User: Which surface of the target does this minibinder cover? The target is an HK97 gp10 family phage protein from Eubacteriales.

Target: MAKMSVQGLDEYALRLSNLSKNTGQIVRQAVYEGAGVVADSIKSGLRQIPVDNGRGTEDRKLHGITNRQKADLIDAFGLAPIENRDDYIQTKAGFSGYGKTKSKKYPNGLPNALLMRSVESGTSFRQKTPVVRKAVNRSRKAAVQAMGDKIDELCKEDMK

Starting binder: MKEVDLDEPSKEGGVSFNFDVAIKADIEEVDDKIKITFKIKLKDYDSNGKVSEITTDIIVYIN

Structure prediction before any mutation:
Amino acid sequence: MAKMSVQGLDEYALRLSNLSKNTGQIVRQAVYEGAGVVADSIKSGLRQIPVDNGRGTEDRKLHGITNRQKADLIDAFGLAPIENRDDYIQTKAGFSGYGKTKSKKYPNGLPNALLMRSVESGTSFRQKTPVVRKAVNRSRKAAVQAMGDKIDELCKEDMK
Amino acid sequence: MKEVDLDEPSKEGGVSFNFDVAIKADIEEVDDKIKITFKIKLKDYDSNGKVSEITTDIIVYIN
Repeated sequence: MAKMSVQGLDEYALRLSNLSKNTGQIVRQAVYEGAGVVADSIKSGLRQIPVDNGRGTEDRKLHGITNRQKADLIDAFGLAPIENRDDYIQTKAGFSGYGKTKSKKYPNGLPNALLMRSVESGTSFRQKTPVVRKAVNRSRKAAVQAMGDKIDELCKEDMK
Repeated sequence: MKEVDLDEPSKEGGVSFNFDVAIKADIEEVDDKIKITFKIKLKDYDSNGKVSEITTDIIVYIN
């Protein structure tokens, strides 16, 4: 087997391996960039949730959440670690853990994700405030643009 | 942005994600160039738990 032919195949295989590895790193950075844009929009929206420290009933629905609950949601919000799933590299935004306010029904505190769902969707005792949906809608184009710009930037640097 | 542990669900209500970002890259040779297709998915959940998904492609050619 000619030495030049063997080296050519090894160089081609190495190029494909490096290309795949570099593409994976580009995707990870782009995911963070796009998720960051949307997450910043959501966090800004959380600050705009109305404060209602009263009692909610079907006849007197709450228009928002308590000051403590709002602080708890803001503290709980963030991005999950990036993971690989079905050939996708992905992350999620969401609300971790429990709020600080305890009750008989929730002796460990109300789960922050459950509270946020009740704000977003509304309940029989809380008027809906679709903060996350509106924030995602407002930031969607900017997030896609940011991901595209990061991909283009890194492809110029890493894919020679 | 703050990294959080979303795998620690509440005993009473579970954990609900409101927004996901995912990217897949497909590499193929087209003519004498390498074509990389970055498929972007953005998912959000409406007030009823219904998933709304948007996909877009970004295509890059390299020599």

Model: It covers an exposed strand edge and the helices beside it. The binder's first strand pairs with target Ile89, Thr91 and Ala93, its other two strands lie against the helices, and its N-terminal loop crosses target Leu79. Every structure and binding outcome here is computed, not measured.

User: Trial 1 swaps binder Met1 to Ser, Val4 to Leu, Ser10 to Phe and Lys24 to Trp. True or false: this weakens binding.

Model: True, predicted binding weakens, and the start remains the running best. Short Ser1 keeps only target Leu79 from methionine's broad patch, and Trp24 loses target Asp87 and Tyr88. The binder shifts and its strand pairing frays, though no single swap can be blamed.

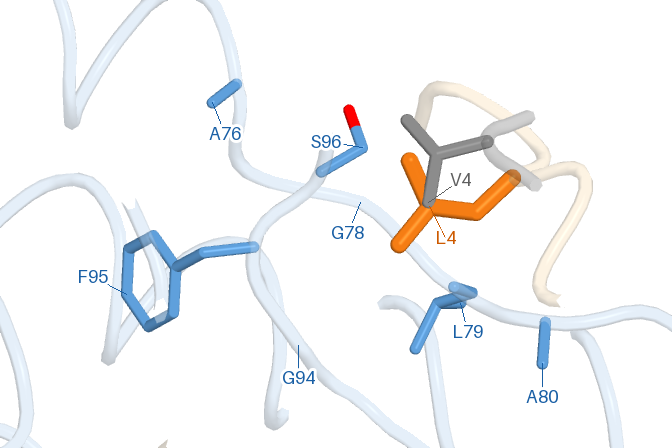
Val4 to Leu, with the old side chain gray, the new one orange, and target residues including Gly78, Leu79 and Ser96 blue. Dashes in these pictures mark polar contacts in a single prediction; the text follows the consensus of the predictions, so the two can differ.

User: Give a verdict on Asp5 to Ala, Val21 to Lys, Ser52 to Thr and Ile54 to Val: tighter, looser or the same?

Model: Far looser in the prediction, with no reliable placement of the binder. Binder Val21 normally sits against target Val31, Ala35 and Met147. Burying a charge there is a plausible cause, though the other swaps may contribute.

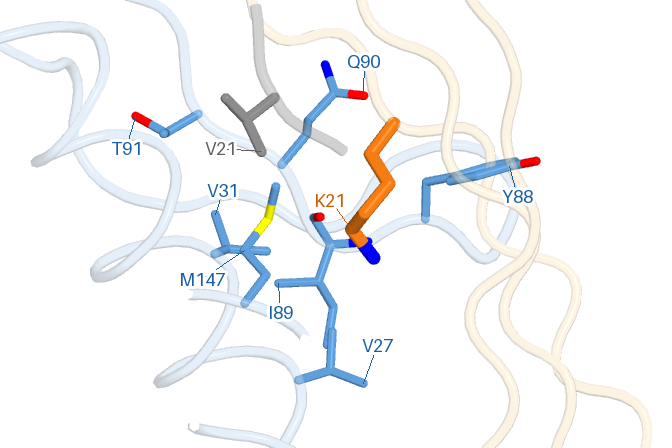
Val21 to Lys, overlaid on the earlier pose, with target Val31, Thr91 and Met147.

User: Would Asp20 to Ala likely compromise the binder's hold?

Model: Unlikely; the hold is predicted to tighten, and this becomes the running best. On the first strand, aspartate only grazes target Thr91 and Lys92, whereas alanine rests against Lys92. Aspartate is a poor strand former and costly to strip of water, so removing it may help.

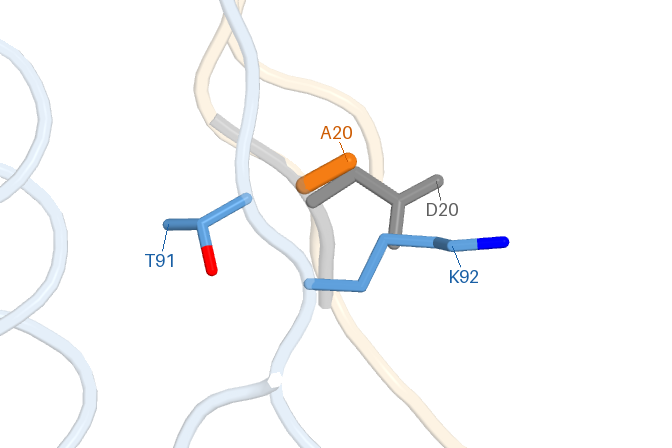
Asp20 to Ala beside target Thr91 and Lys92.

User: True or false: adding Glu3 to Ile makes a weaker binder.

Model: False; predicted binding barely shifts, so the swap is not kept. Isoleucine retains target Pro81 and adds target Tyr32 and Leu79, but binder Val4 stops leaning on that same leucine. The loop may simply be trading contacts.

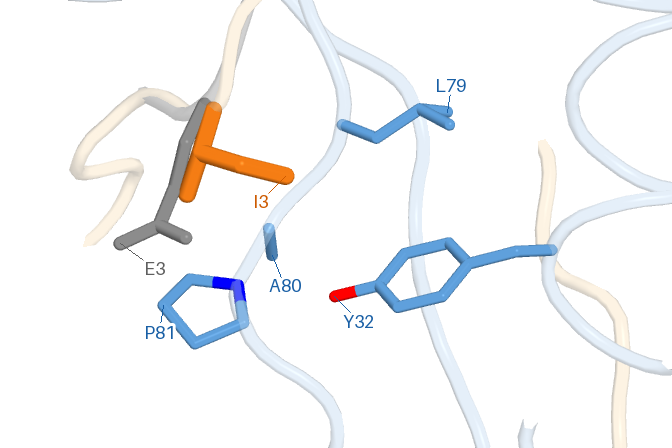
Glu3 to Ile with target Tyr32, Leu79 and Pro81.

User: Tighter, looser or the same for Phe19 to Lys, Ile27 to Met and Glu29 to Leu?

Model: Much looser, as predicted, and no dependable complex emerges. Binder Phe19 normally reaches from the first strand into a pocket of target Ala35, Val38, Ala39, Ile42 and Ala93. Lysine probably suits that nonpolar lining badly, although it is not tested alone.

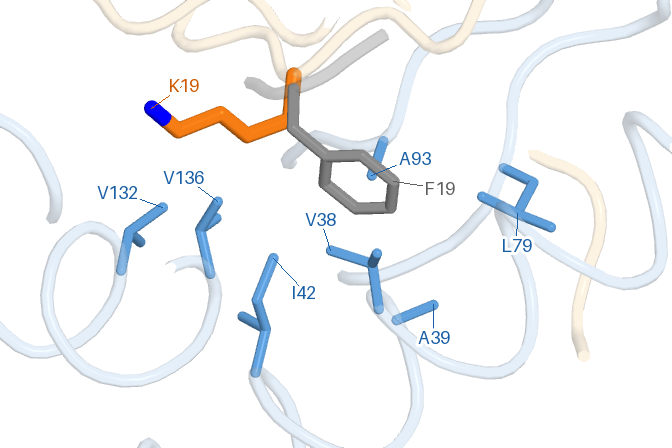
Phe19 to Lys with target Val38, Ile42 and Ala93.

User: Would Glu29 to Lys alone compromise the hold?

Model: Yes, the predicted loss is large. Glutamate on the first strand only brushes target Tyr12, and lysine only brushes target Met4, which explains little. Binder Ile34 also loses target Leu19, and binder Phe38 loses target Thr23 and Ile26, so the charge reversal may disturb nearby packing.

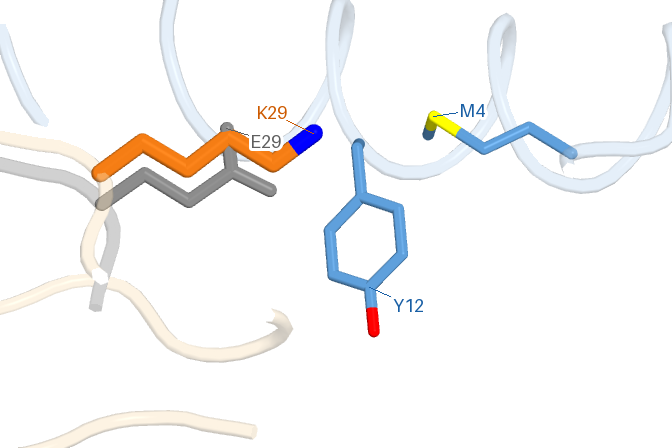
Glu29 to Lys with target Met4 and Tyr12.

User: True or false: Glu12 to Ile weakens binding.

Model: False; computed binding is about the same, and the running best stands. This loop residue exchanges a hydrogen bond to target Tyr98 for nonpolar contact with target Tyr98 and Pro111, apparently an even trade.

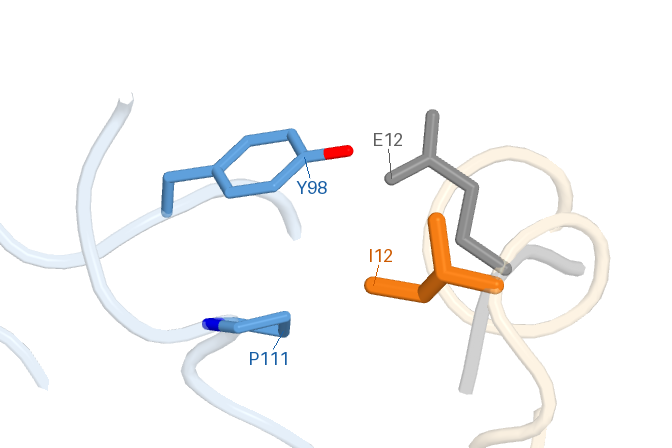
Glu12 to Ile with target Tyr98 and Pro111.

User: What is the verdict on Val15 to Ile, Phe19 to Leu and Ile36 to Asp?

Model: Predicted binding is far looser. Binder Leu19 keeps its backbone bond but reaches only Val38 and Ala93 in the target pocket. On the second strand, Asp36 gives up target Met159 for a hydrogen bond to target Thr23. An underfilled pocket and a charge in nonpolar surroundings could both matter.

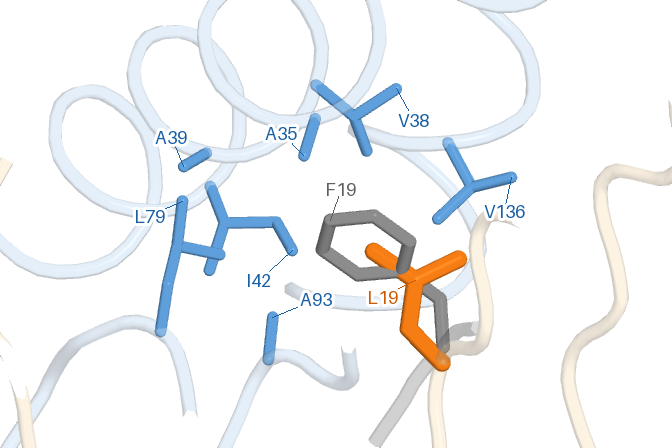
Phe19 to Leu with target Ala35, Val38, Ile42 and Ala93.

User: Would Ser16 to Leu, Phe17 to Ile, Asn18 to Thr and Ser47 to Ala compromise the hold?

Model: Unlikely; the modelled hold tightens, and all four join the running best. The old residues hardly meet the target. Now Leu16 pairs its backbone with target Phe95 and nestles against target Ala113, Met116 and Arg117. Ile17 meets target Lys92, while Thr18 hydrogen bonds to target Ala93 and touches target Phe95 and Val132. In a loop, Ala47's backbone bonds to target Arg117. Isoleucine and threonine favor strands, which may help extend the pairing, but the credit belongs to the group.

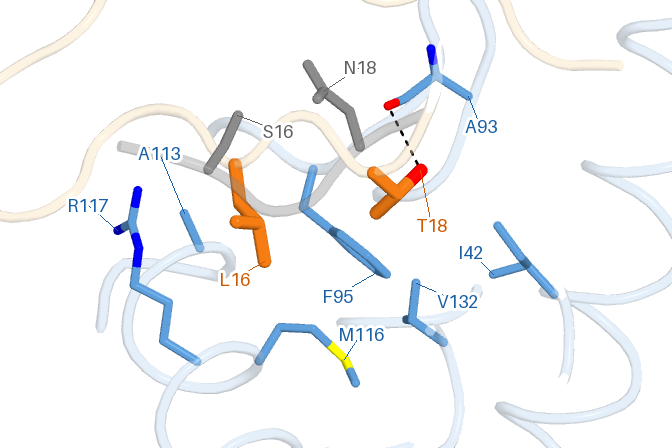
Asn18 to Thr and Ser16 to Leu with target Ala93, Phe95, Met116 and Val132.

User: True or false: Ile34 to Asp, Phe38 to Asn and Ile62 to Leu weaken binding.

Model: True, predicted binding is far weaker, and the binder's position becomes uncertain. In the running best, Ile34 and Ile62 touch target Leu19, while Phe38 sits among target Thr23, Val27, Ile151 and Cys155. Two polar replacements on the second strand probably spoil this greasy face.

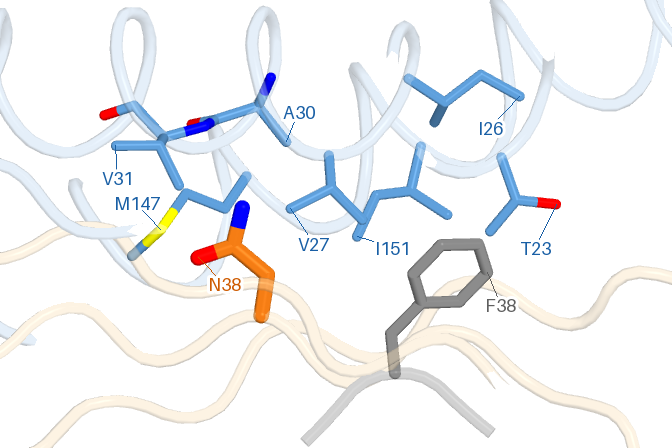
Phe38 to Asn, overlaid on the earlier pose, with target Thr23, Val27 and Ile151.

User: Tighter, looser or the same for Met1 to Gln, Leu42 to Phe and Asp44 to Glu?

Model: Tighter in the prediction, and all three are carried forward. Gln1 trades some packing for hydrogen bonds to target Asp40 and Lys43. On the second strand, the larger Phe42 keeps target Arg140 and adds target Val38 and Val136. Glu44 retains the salt bridge to target Arg140 but loses the one to target Arg133. The polar bonds or the ring's wider coverage could explain the gain.

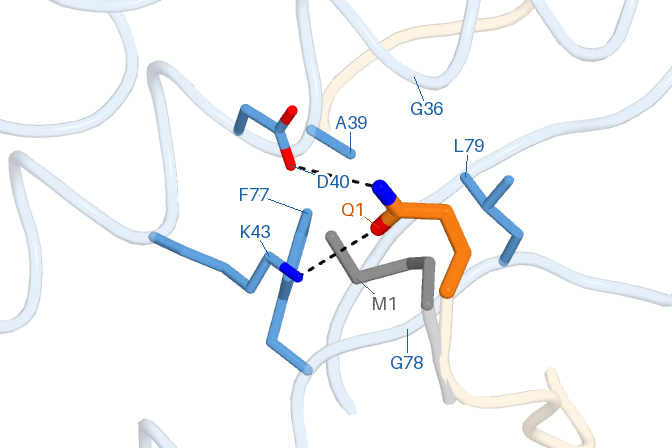
Met1 to Gln with target Asp40, Lys43 and Leu79.

User: Would Glu3 to Asp, Asp7 to Lys, Ser10 to Tyr and Phe38 to Leu compromise the hold?

Model: Yes, a large loss is expected. Lys7 cannot make aspartate's salt bridge to target Lys92, and Leu38 keeps only target Ile151 of the ring's partners. Asp3 and Tyr10 leave target Pro81 and Tyr98, respectively. The binder also moves, so the causes are entangled.

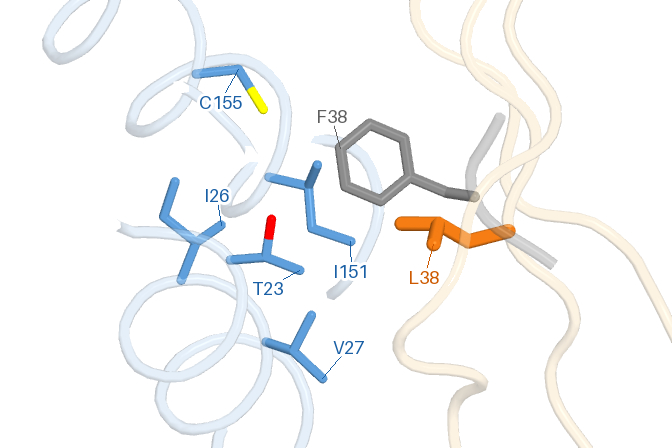
Phe38 to Leu with target Val27, Ile151 and Cys155.

User: True or false: Val15 to Phe, Thr18 to Val, Lys24 to Val and Ile58 to His weaken binding.

Model: True, computed binding falls sharply. Val18 lacks the hydroxyl that bonds to the backbone of target Ala93, Phe15 loses a backbone bond to target Arg117, and Val24 leaves target Asp87. His58 gains hydrogen bonds to target Gly148 and Asp152, apparently without making up the difference.

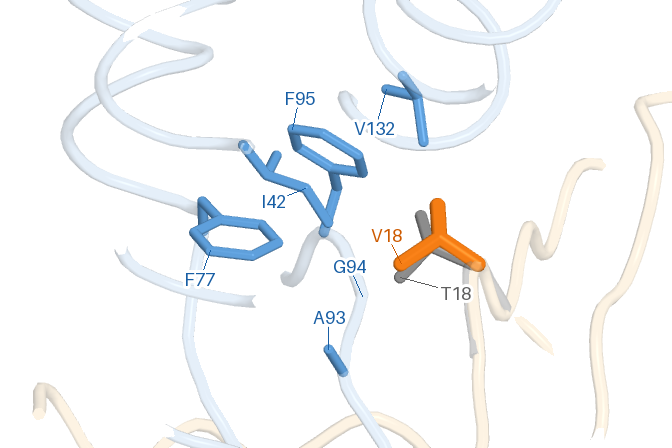
Thr18 to Val with target Ala93, Phe95 and Val132.

User: Your verdict on Val15 to Ile, Phe19 to Val and Ile54 to Thr?

Model: Looser, by prediction. Val19 keeps its strand pairing and touches target Val136 but loses the ring's pocket contacts. Ile15 and Thr54 only skim target Arg117 and Arg140, respectively. Too little bulk in the pocket is again a possible reason.

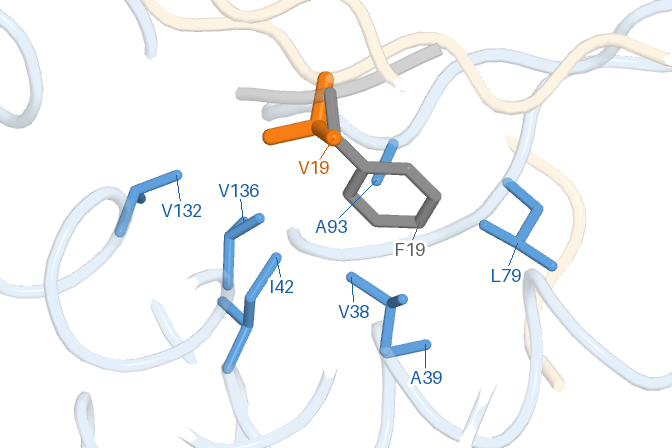
Phe19 to Val with target Val38, Ala93 and Val136.

User: Would Asp7 to Glu, Gly13 to Phe and Lys41 to Met compromise the hold?

Model: Yes, the modelled hold is far weaker. Phe13 finds target Pro111, Ala113 and Leu114 but loses glycine's backbone bond to target Arg117. Glu7 and Met41 let go of target Lys92 and Tyr88, and the repositioned binder no longer pairs Leu16 with target Phe95. The loop may need glycine's flexibility, though these swaps are not separated.

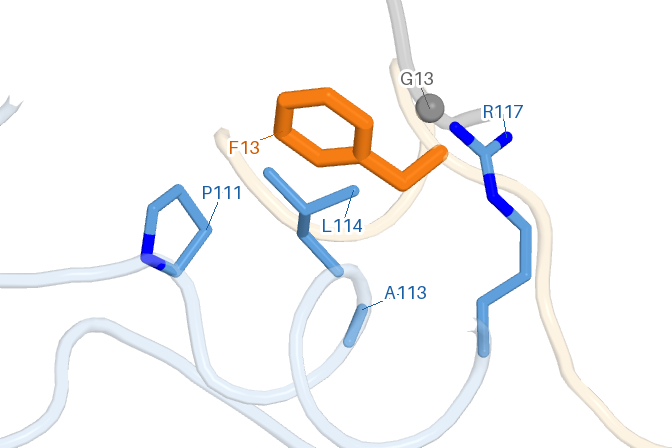
Gly13 to Phe, with the old binder overlaid on the new pose, near target Pro111, Leu114 and Arg117.

User: True or false: Glu12 to Met, Ile17 to Leu, Val21 to Gln and Ile27 to Gly weaken binding.

Model: True, and by a wide predicted margin. Gln21 loses target Met147 and the backbone bond to target Thr91, Gly27 leaves target Leu19, and Met12 leaves target Tyr106. Leu17 now pairs with target Ala93, suggesting that the strand has slipped. Polarity at binder position 21 is again a suspect.

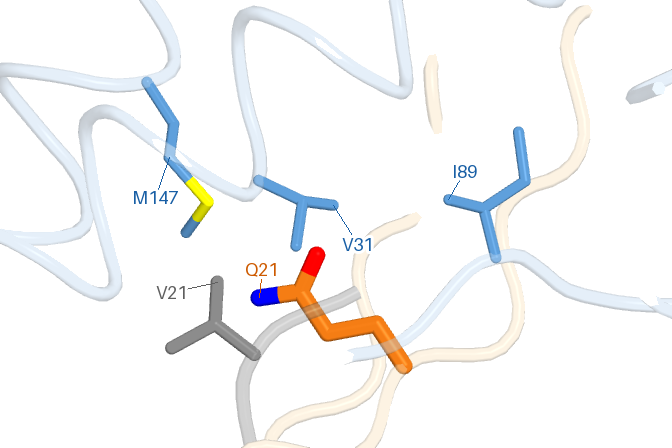
Val21 to Gln, with the old binder overlaid on the new pose, near target Val31, Ile89 and Met147.

User: Tighter, looser or the same for Ile27 to Gln?

Model: About the same in the prediction, so isoleucine stays. Glutamine still lies against target Leu19, presumably through its methylene groups, which suggests this first-strand site has room for a polar tip.

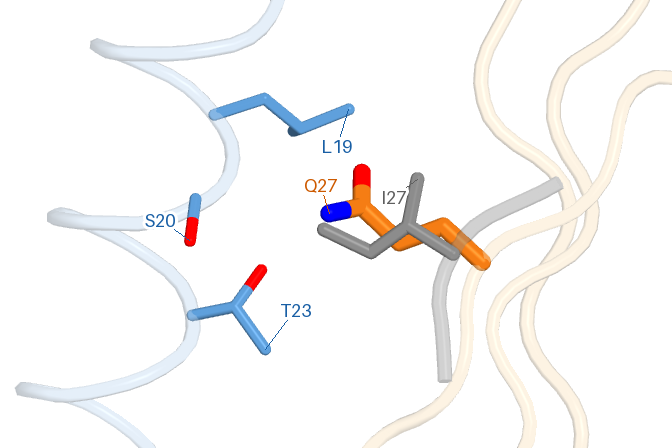
Ile27 to Gln with target Leu19, Ser20 and Thr23.

User: Would Ile23 to Pro compromise the hold?

Model: Yes, severely, according to the prediction. Isoleucine touches target Val27, Ala30 and Val31 while pairing its backbone with target Ile89. Proline loses both roles and lies against target Asp87, Tyr88 and Ile89 as the binder shifts. Its missing amide hydrogen and rigid ring probably disrupt the strand.

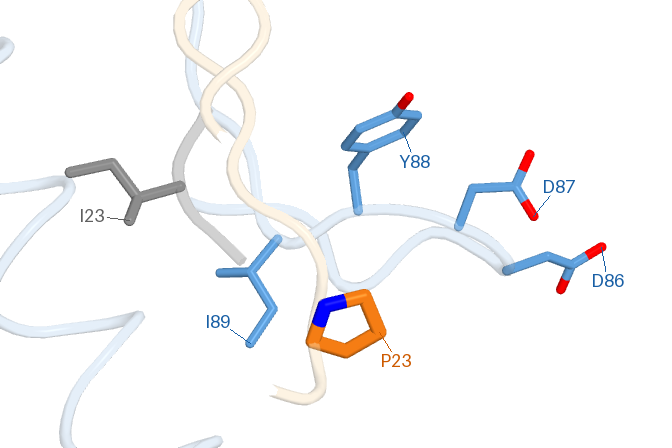
Ile23 to Pro, with the old binder overlaid on the new pose, near target Asp87, Tyr88 and Ile89.

User: Which design is best overall?

Model: The one combining Asp20 to Ala; Ser16 to Leu, Phe17 to Ile, Asn18 to Thr and Ser47 to Ala; and Met1 to Gln, Leu42 to Phe and Asp44 to Glu. Its predicted binding is far better than the start's, with a confidently modelled interface.

Final binder: QKEVDLDEPSKEGGVLITFAVAIKADIEEVDDKIKITFKIKFKEYDANGKVSEITTDIIVYIN

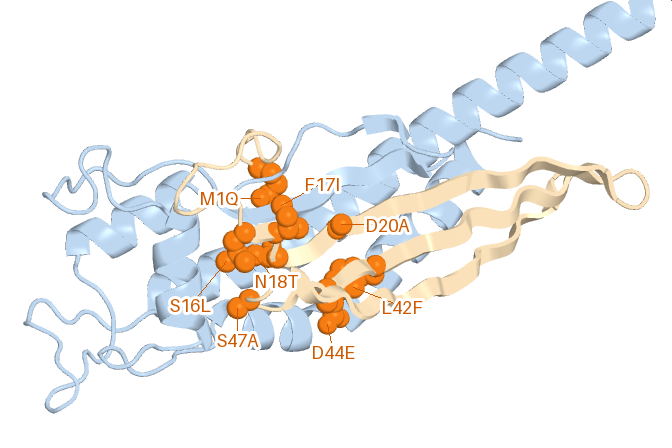
The whole final complex, with the target pale blue, the binder pale orange and side chains that differ from the start as orange spheres.

User: What does this target want from a binder?

Model: The predictions favor an unbroken binder strand from position 16 to 23, paired with the target edge from Phe95 to Ile89. Along it they favor leucine at 16, strand-forming isoleucine at 17, threonine's hydroxyl at 18, an aromatic ring at 19, alanine over aspartate at 20, and branched nonpolar residues at 21 and 23.

Against the target helices, they favor binder Phe38 and Phe42. Around that core, they favor matched polar partners: binder Gln1 for target Asp40 and Lys43, binder Asp7 for target Lys92, and binder Glu44 for target Arg140. Of these binder positions, only 20 and 23 are tested alone, so the rest are inferences from grouped swaps.

Binder positions 3, 12 and 27 tolerate the single swaps tried, without predicted gain. The predictions argue against proline at 23 and lysine at 29, and, less directly, against bulk at 13, smaller side chains at 19 or 38, and polar or charged ones at 19, 21, 34, 36 or 38.